Mutating a Nanobody Against an Acyl-CoA Thioesterase

The surface covered by this nanobody belongs to an acyl-CoA thioesterase from Betaproteobacteria. It comprises a proline-rich stretch near the N terminus, two helical segments joined by a short loop, and a helix near the C terminus. All structures and outcomes here are computed rather than measured, and real binding may differ.

Target sequence: MIDEPPWKHSPLPPFELIRQVAPTDIDELGHVNNVVYLAWVQDVAVAHWNSLTSPTLRETLLWVALRHEIDYKAEAVLGDSVIAVTWTGAARGLRYARHTQILRQRDRGLLAEAVTDYCPVNAQSRKPMRLPNDIAAYFRKD

Starting nanobody: QVQLVESGGGLVQVGGSLRLSCVVSGSVPRLARIGWYRQAPGKRREMVADIFIDGDIEYAGSVKGRFTISRDNAKKTSYLQMNNVKPEDTGVYYCRLRLSRVYWGQGTQVTVSS

Co-folded model of the target and the binder:
Amino acid sequence: MIDEPPWKHSPLPPFELIRQVAPTDIDELGHVNNVVYLAWVQDVAVAHWNSLTSPTLRETLLWVALRHEIDYKAEAVLGDSVIAVTWTGAARGLRYARHTQILRQRDRGLLAEAVTDYCPVNAQSRKPMRLPNDIAAYFRKD
Amino acid sequence: QVQLVESGGGLVQVGGSLRLSCVVSGSVPRLARIGWYRQAPGKRREMVADIFIDGDIEYAGSVKGRFTISRDNAKKTSYLQMNNVKPEDTGVYYCRLRLSRVYWGQGTQVTVSS
């Protein structure tokens, strides 16, 4: 029995970014520190955004993370590489959800999964802003 | 199962015009970031024009003012209007679509003759 992918209803296919575990990522127990998973969640979100947007838009629109929810499922160690897989979720007002799974590259085992709520902010005024309609269309309507 | 098919290439006289089309098929709701690249024999593939998701456009300096890129999301098609072509515009022109990954077309040959 095949489960449907969690991004089935996202307007875009998922985006992937590979990261190698560095020695500085490892805690005293020999495992990747939980904070590093959050850094990978942010890395893939930024990479996805940068892969699609113009430099001009990136200078005028910033994303502020309002909340991260992260579930840690399994451990990674030195020598592992991970695949961060991200896709857009629901929009509600000025809050835009993004989903991320962190997979072990070797076997695609789920290491962590997260949901992050973002708010777009104008870089000059520092106030929340609406997404242009063309960009807002890449989030699920609530 | 996303496919990009270029058309409109061929022989064109120096100073002439040519319009290339790239039709995108498959499960693609919108042309999020789409552009045109070209490759002359023995050279690396280089960007010619690119439209970002936000609609901003970037041109290579060598074609600015002569080429115009556009996209039609309803037809899932990008166009490259090539005006005042020069011999150095000769090459294979490829459509490039960026979604979660990059997709390329098979290319269409443009040959500028005197």
């Amino acid at each position: 029995m095949i489960d449907e992918p969690p991004w089935k209803h996202s307007p875009l296919p998922p985006f992937e970014l590979i990261r190698q575990v560095a020695p500085t990522d490892i805690d005293e127990l020999g495992h990747v520190n939980n904070v590093v998973y959050l850094a990978w969640v942010q890395d893939v979100a930024v990479a996805h955004w940068n892969s699609l947007t113009s430099p001009t838009l990136r200078e005028t629109l910033l994303w502020v993370a309002l909340r991260h929810e992260i579930d840690y499922k399994a451990e990674a160690v030195l020598g592992d590489s991970v695949i961060a897989v991200t896709w857009t979720g629901a929009a509600r007002g000025l809050r835009y959800a993004r989903h991320t799974q962190i997979l072990r590259q070797r076997d695609r085992g789920l290491l962590a999964e997260a949901v992050t709520d973002y708010c777009p902010v104008n870089a000059q005024s520092r106030k929340p802003m609406r997404l242009p309609n063309d960009i807002a269309a890449y989030f699920r309507k609530d | 199962q996303v496919q990009l098919v270029e058309s409109g290439g061929g022989l064109v006289q120096v100073g002439g015009s040519l319009r290339l089309s790239c039709v995108v098929s498959g499960s693609v709701p919108r042309l999020a970031r789409i552009g045109w690249y070209r490759q002359a024999p023995g050279k690396r593939r280089e960007m010619v024009a690119d439209i970002f998701i936000d609609g901003d456009i970037e041109y290579a300096g060598s074609v600015k003012g002569r080429f115009t890129i556009s996209r039609d999301n309803a037809k899932k098609t990008s166009y490259l209007q090539m005006n005042n072509v020069k011999p150095e515009d000769t090459g294979v022109y490829y459509c490039r679509l960026r979604l979660s990954r990059v997709y390329w077309g098979q290319g269409t040959q443009v040959t500028v003759s005197s």

Numbering runs sequentially along each chain and follows no antibody scheme. Target residues are labelled as such, and all others are the binder's. Each variant is made from the working design, the best so far, and compared with it.

1. Carrying I53W/R98S, the binder is predicted to be much weaker than the working design. I53 in CDR2 normally lies against target L52, T53 and Y138, with a backbone-to-backbone hydrogen bond to target L52, while R98 in CDR3 rests on target S51 and L52. The variant has no reliable docked structure. Tryptophan may be too bulky for the isoleucine's place, although the pair does not separate the two effects. Neither mutation is kept.

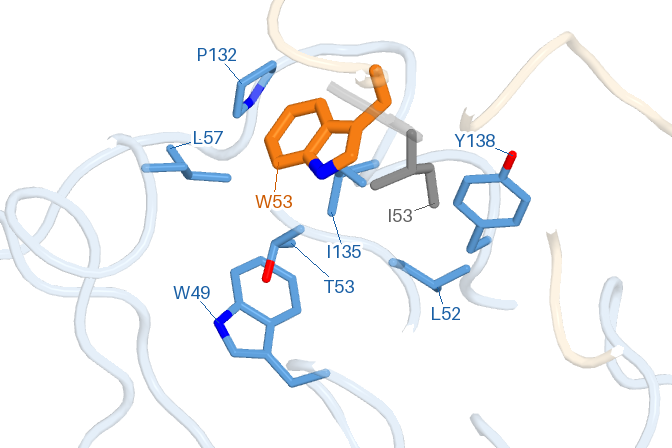
I53W is shown near target L52, T53 and Y138, with the old side chain gray, the new one orange and target residues blue. Here and below, any dashes link polar atoms that lie close in one sampled model; the text goes by what most predictions agree on, which may be fewer bonds.

2. S100V leaves the binder weaker in the prediction. S100 in CDR3 fits against target P13, P14 and F15 and hydrogen-bonds to the backbone of target P14. Valine has no hydroxyl and retains only contact with target P14. Elsewhere, A32 loses target Y138, R98 exchanges target L52 for F15, and F52 gains target L52. The branched side chain may shift how the binder sits, and serine stays.

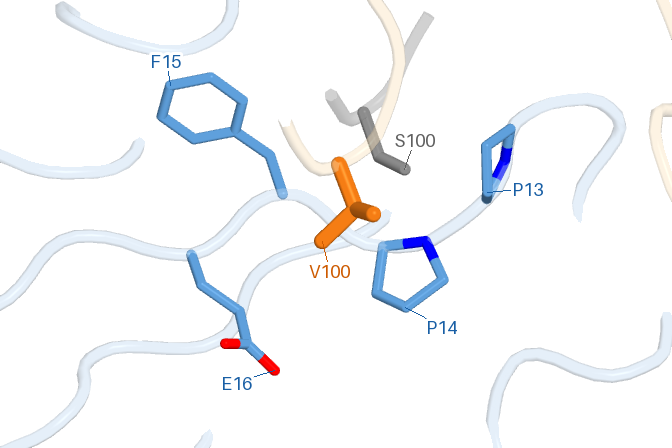
S100V is shown beside target P13, P14, F15 and E16.

3. Against the working design, R98S likely ties on predicted binding. Arginine's contacts with target S51 and L52 give way to a hydrogen bond from serine to the backbone of target S51. The positive charge thus appears dispensable, and I53W becomes the likelier cause of the loss in variant 1. The working design is unchanged.

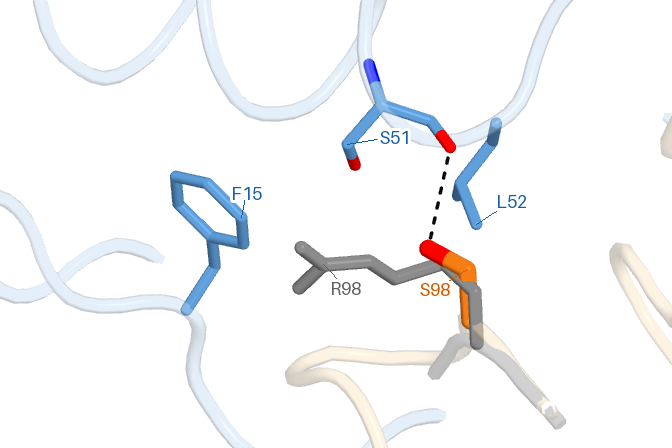
R98S is shown with target F15, S51 and L52.

4. With F52L/I53K, the binder is expected to be far weaker. The ring of F52 in CDR2 ordinarily covers target T53, S54 and P55, but this variant cannot be placed on the target with confidence. Leucine removes the flat aromatic face, and lysine brings charge into a largely nonpolar site. Either could be responsible, and both are discarded.

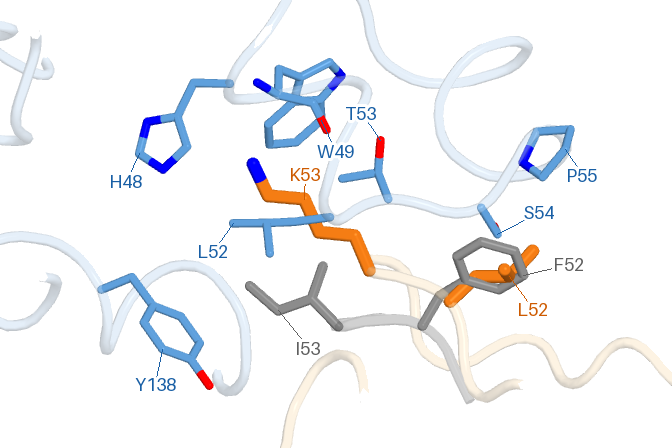
F52L/I53K is laid onto the earlier design's pose, near target L52, T53, S54, P55 and Y138.

5. P29M/R30I greatly weakens predicted binding. In CDR1, P29 only grazes target P11, whereas R30 lies along target A137 and Y138. No dependable binding arrangement emerges for the variant. Removing proline may loosen the loop, and isoleucine lacks arginine's reach and polar tip, but their effects cannot be separated. The pair is dropped.

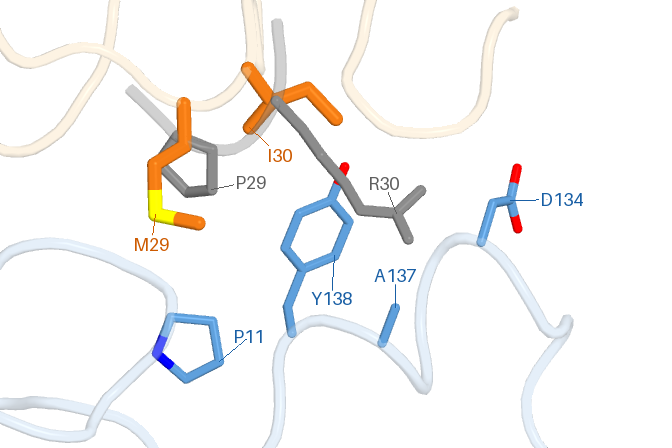
P29M/R30I is shown with target P11, D134, A137 and Y138.

6. Against the working design, I53N/D54I likely loses by a wide margin in computed binding. D54 in CDR2 normally hydrogen-bonds to the side chain and backbone of target S54 and touches target L57. The variant's position on the target is unresolved. It puts a polar group in the nonpolar site of I53 and a hydrocarbon where D54 makes hydrogen bonds, a plausible mismatch at both positions. Neither change is retained.

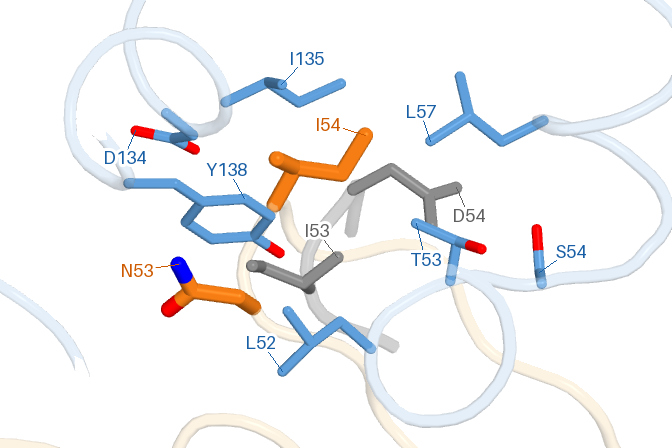
I53N/D54I is shown among target L52, T53, S54, L57 and Y138.

7. Carrying R30K/F52S, the binder is probably much weaker, and the prediction yields no trustworthy complex. Lysine preserves the charge of R30 but lacks the flat guanidinium group available to target A137 and Y138. Serine removes the ring that covers target T53, S54 and P55. The latter is the more drastic chemical change, though neither is tested alone, and both are set aside.

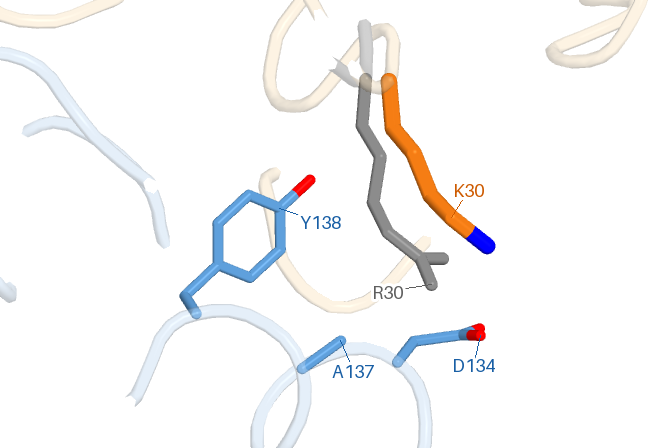
R30K is shown near target D134, A137 and Y138, with the variant laid onto the earlier design's pose.

8. S100W leaves a weaker binder by prediction. Despite its size, tryptophan touches only target P13, giving up serine's contacts with target P14 and F15 and its hydrogen bond. Together with valine, this suggests that there is little room beside the proline-rich stretch. Serine is retained.

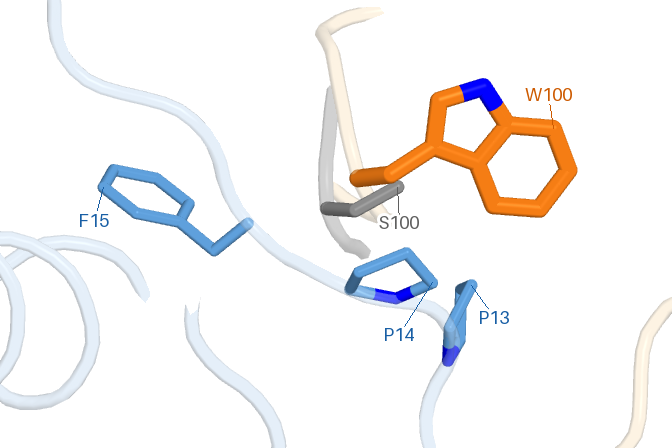
S100W is shown beside target P13, P14 and F15.

9. Against the working design, P29S/F52Y likely ties on modelled binding. S29 replaces a faint contact with a hydrogen bond to the backbone of target P11, and R30 gains one to target Y138. Y52 covers target T53, S54 and P55 as phenylalanine does, so tyrosine seems an acceptable ring here. The added hydrogen bonds bring no net predicted benefit, and the pair is not adopted.

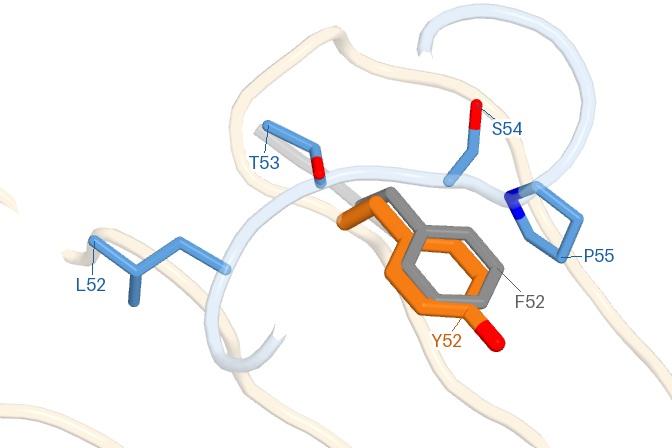
F52Y is shown against target L52, T53, S54 and P55.

10. With L31R/F52M, the binder is predicted to be far weaker. L31 in CDR1 only brushes target Y138, while F52 covers target T53 through P55. No convincing complex is obtained. This is another large loss accompanying removal of the ring at 52, although the new charge at 31 could also disturb CDR1. Both mutations are dropped.

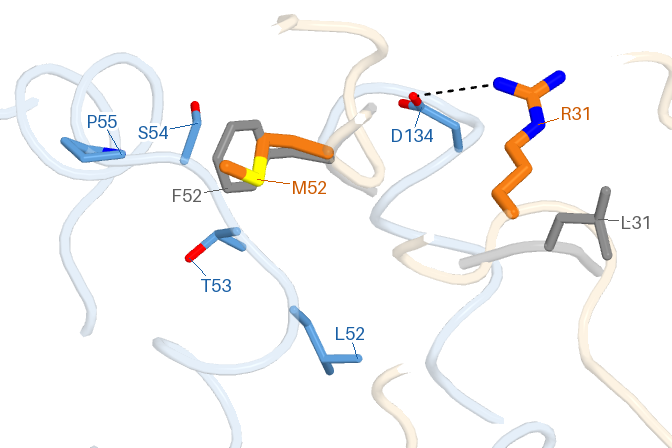
L31R/F52M is shown with target L52, T53, S54, P55 and D134.

11. G55S/S100G leaves the binder stronger in the prediction. G55 in CDR2 has no steady partner, but serine there hydrogen-bonds to target D134. G100 gives up serine's hydrogen bond and only skims target P13, P14 and F15. Since valine and tryptophan both lose at 100, smallness may matter more there than the hydroxyl. The gain belongs to the pair, which becomes part of the working design.

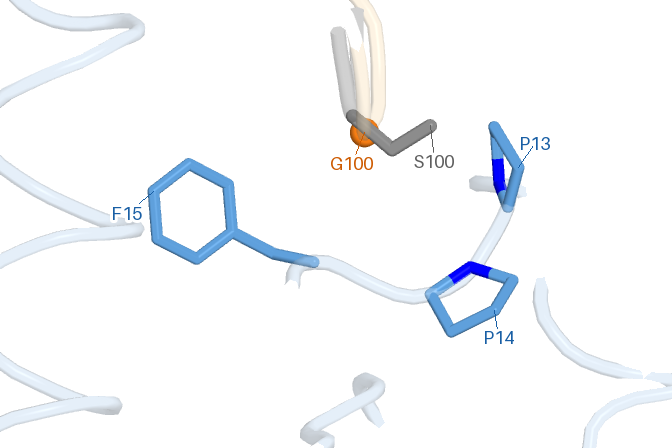
S100G is shown beside target P13, P14 and F15.

12. Against the working design, P29F/R30G likely loses heavily on predicted binding. At this stage P29 rests on target P11 and R30 on target A137 and Y138. The variant finds no well-defined position. Glycine removes the side chain that reaches the C-terminal helix and adds flexibility, while phenylalanine may crowd target P11. The cause is unresolved, and neither is kept.

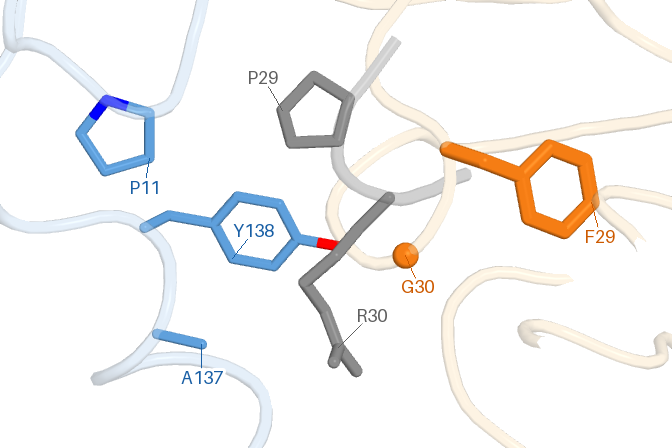
P29F/R30G is laid onto the earlier design's pose, near target P11, A137 and Y138.

13. Carrying F52Y/R98Q, the binder is predicted to be stronger than the working design. Y52 keeps the ring's contacts with target T53, S54 and P55 and extends to target L52. Q98 lies against target S51 and L52 as arginine does, but without a charge, which may suit these uncharged neighbours. F52Y also appears in a tied variant, as does a different neutral residue at 98, so neither mutation can take sole credit. Both are carried forward.

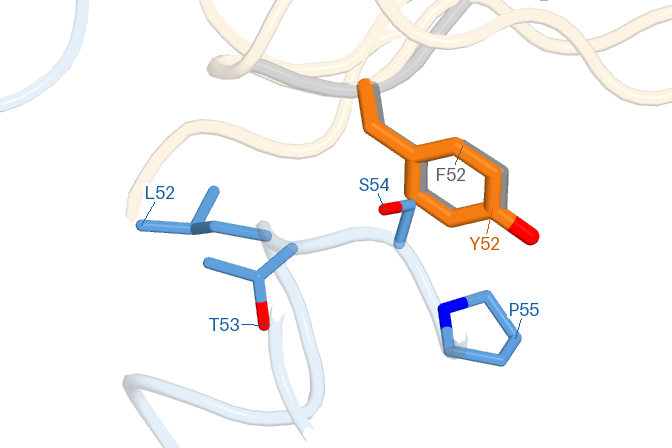
F52Y is shown with target L52, T53, S54 and P55.

14. A32P strengthens predicted binding. In the working design, A32 in CDR1 makes only glancing contact with target L12, L52 and Y138, whereas proline sits firmly against them. Its ring probably fills this hydrophobic site better and may stiffen the loop. The gain comes despite the loss of a backbone hydrogen bond from L31 to target Y138 and of the contact between Y52 and target L52. Proline joins the working design.

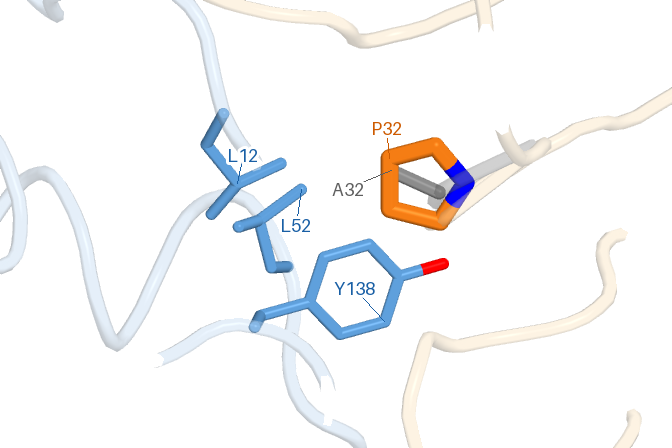
A32P is shown among target L12, L52 and Y138.

15. Against the working design, S55I likely loses on computed binding. Isoleucine still touches target D134 but cannot replace serine's hydrogen bond. A hydrocarbon is a poor partner for a carboxylate, which may explain the loss. S55 stays.

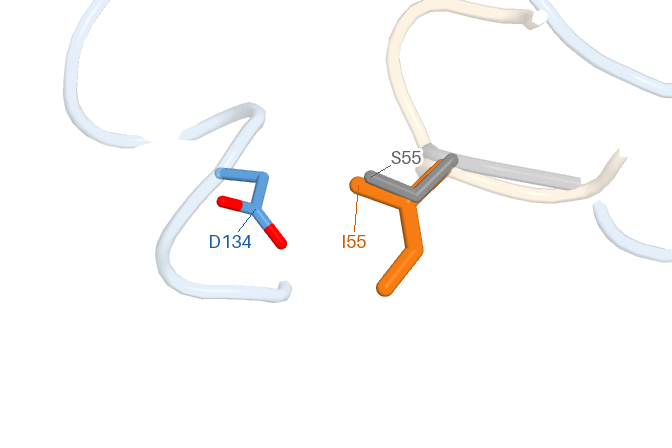
S55I is shown next to target D134.

16. Carrying S55R, the binder is expected to be weaker. Arginine lies against target D134 and forms a salt bridge in place of serine's hydrogen bond, so the contacts alone do not explain the result. As with isoleucine, a larger side chain may fit less well, and ordering a flexible arginine carries its own cost. Serine is kept.

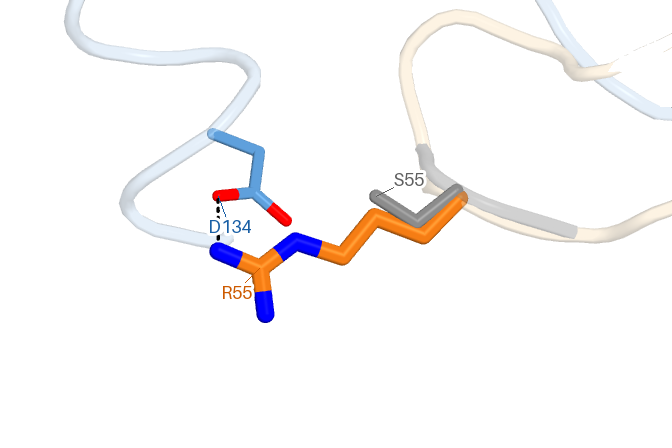
S55R is shown next to target D134.

17. R30E/D56P leaves the binder weaker in the prediction. R30 now hydrogen-bonds to the backbone of target A137 and lies against target Y138. Glutamate keeps the latter contact and hydrogen-bonds to target Y138 instead. In CDR2, P56 still touches target S54 but loses aspartate's hydrogen bond to target T56. Either the reversed charge at 30 or the lost bond at 56 could be costly, and neither mutation is adopted.

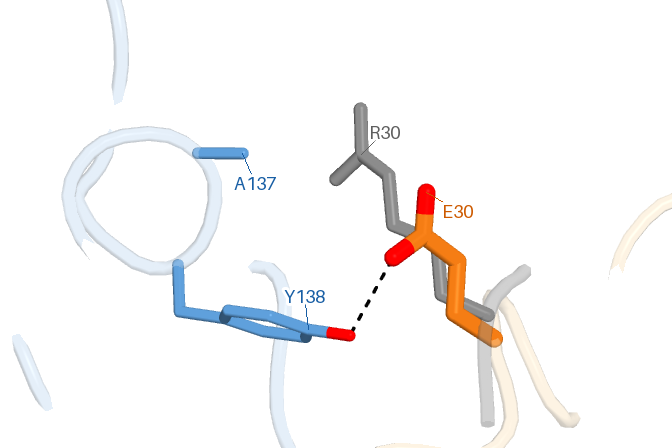
R30E is shown with target A137 and Y138.

The best design overall is variant 14, which carries A32P/F52Y/G55S/R98Q/S100G. It is predicted to bind far better than the starting nanobody, with a confidently modelled interface.

Final nanobody: QVQLVESGGGLVQVGGSLRLSCVVSGSVPRLPRIGWYRQAPGKRREMVADIYIDSDIEYAGSVKGRFTISRDNAKKTSYLQMNNVKPEDTGVYYCRLQLGRVYWGQGTQVTVSS

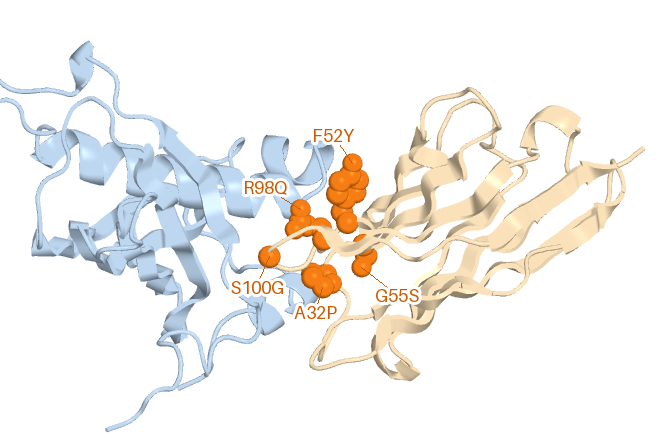
The final complex is shown with the target pale blue, the binder pale orange and the side chains that differ from the start as orange spheres.

For this target, the predictions favor close nonpolar contact around target L52 and Y138, bordered by hydrogen bonds. P32 and I53 supply that contact, and an aromatic ring at 52 covers target T53 through P55. Around them, R30 bonds to the backbone of target A137, R33 to that of target S51, D54 to target S54, S55 to target D134 and D56 to target T56. In CDR3, L99 meets target P13, position 98 accepts a neutral polar residue, and position 100 does best with glycine or serine.

The predictions disfavor larger side chains at 55 and 100, even one that makes a salt bridge at 55. They also argue for keeping R30, I53, D54, D56 and the ring at 52, with the caution that these are replaced only in paired mutations, so their individual importance remains an inference.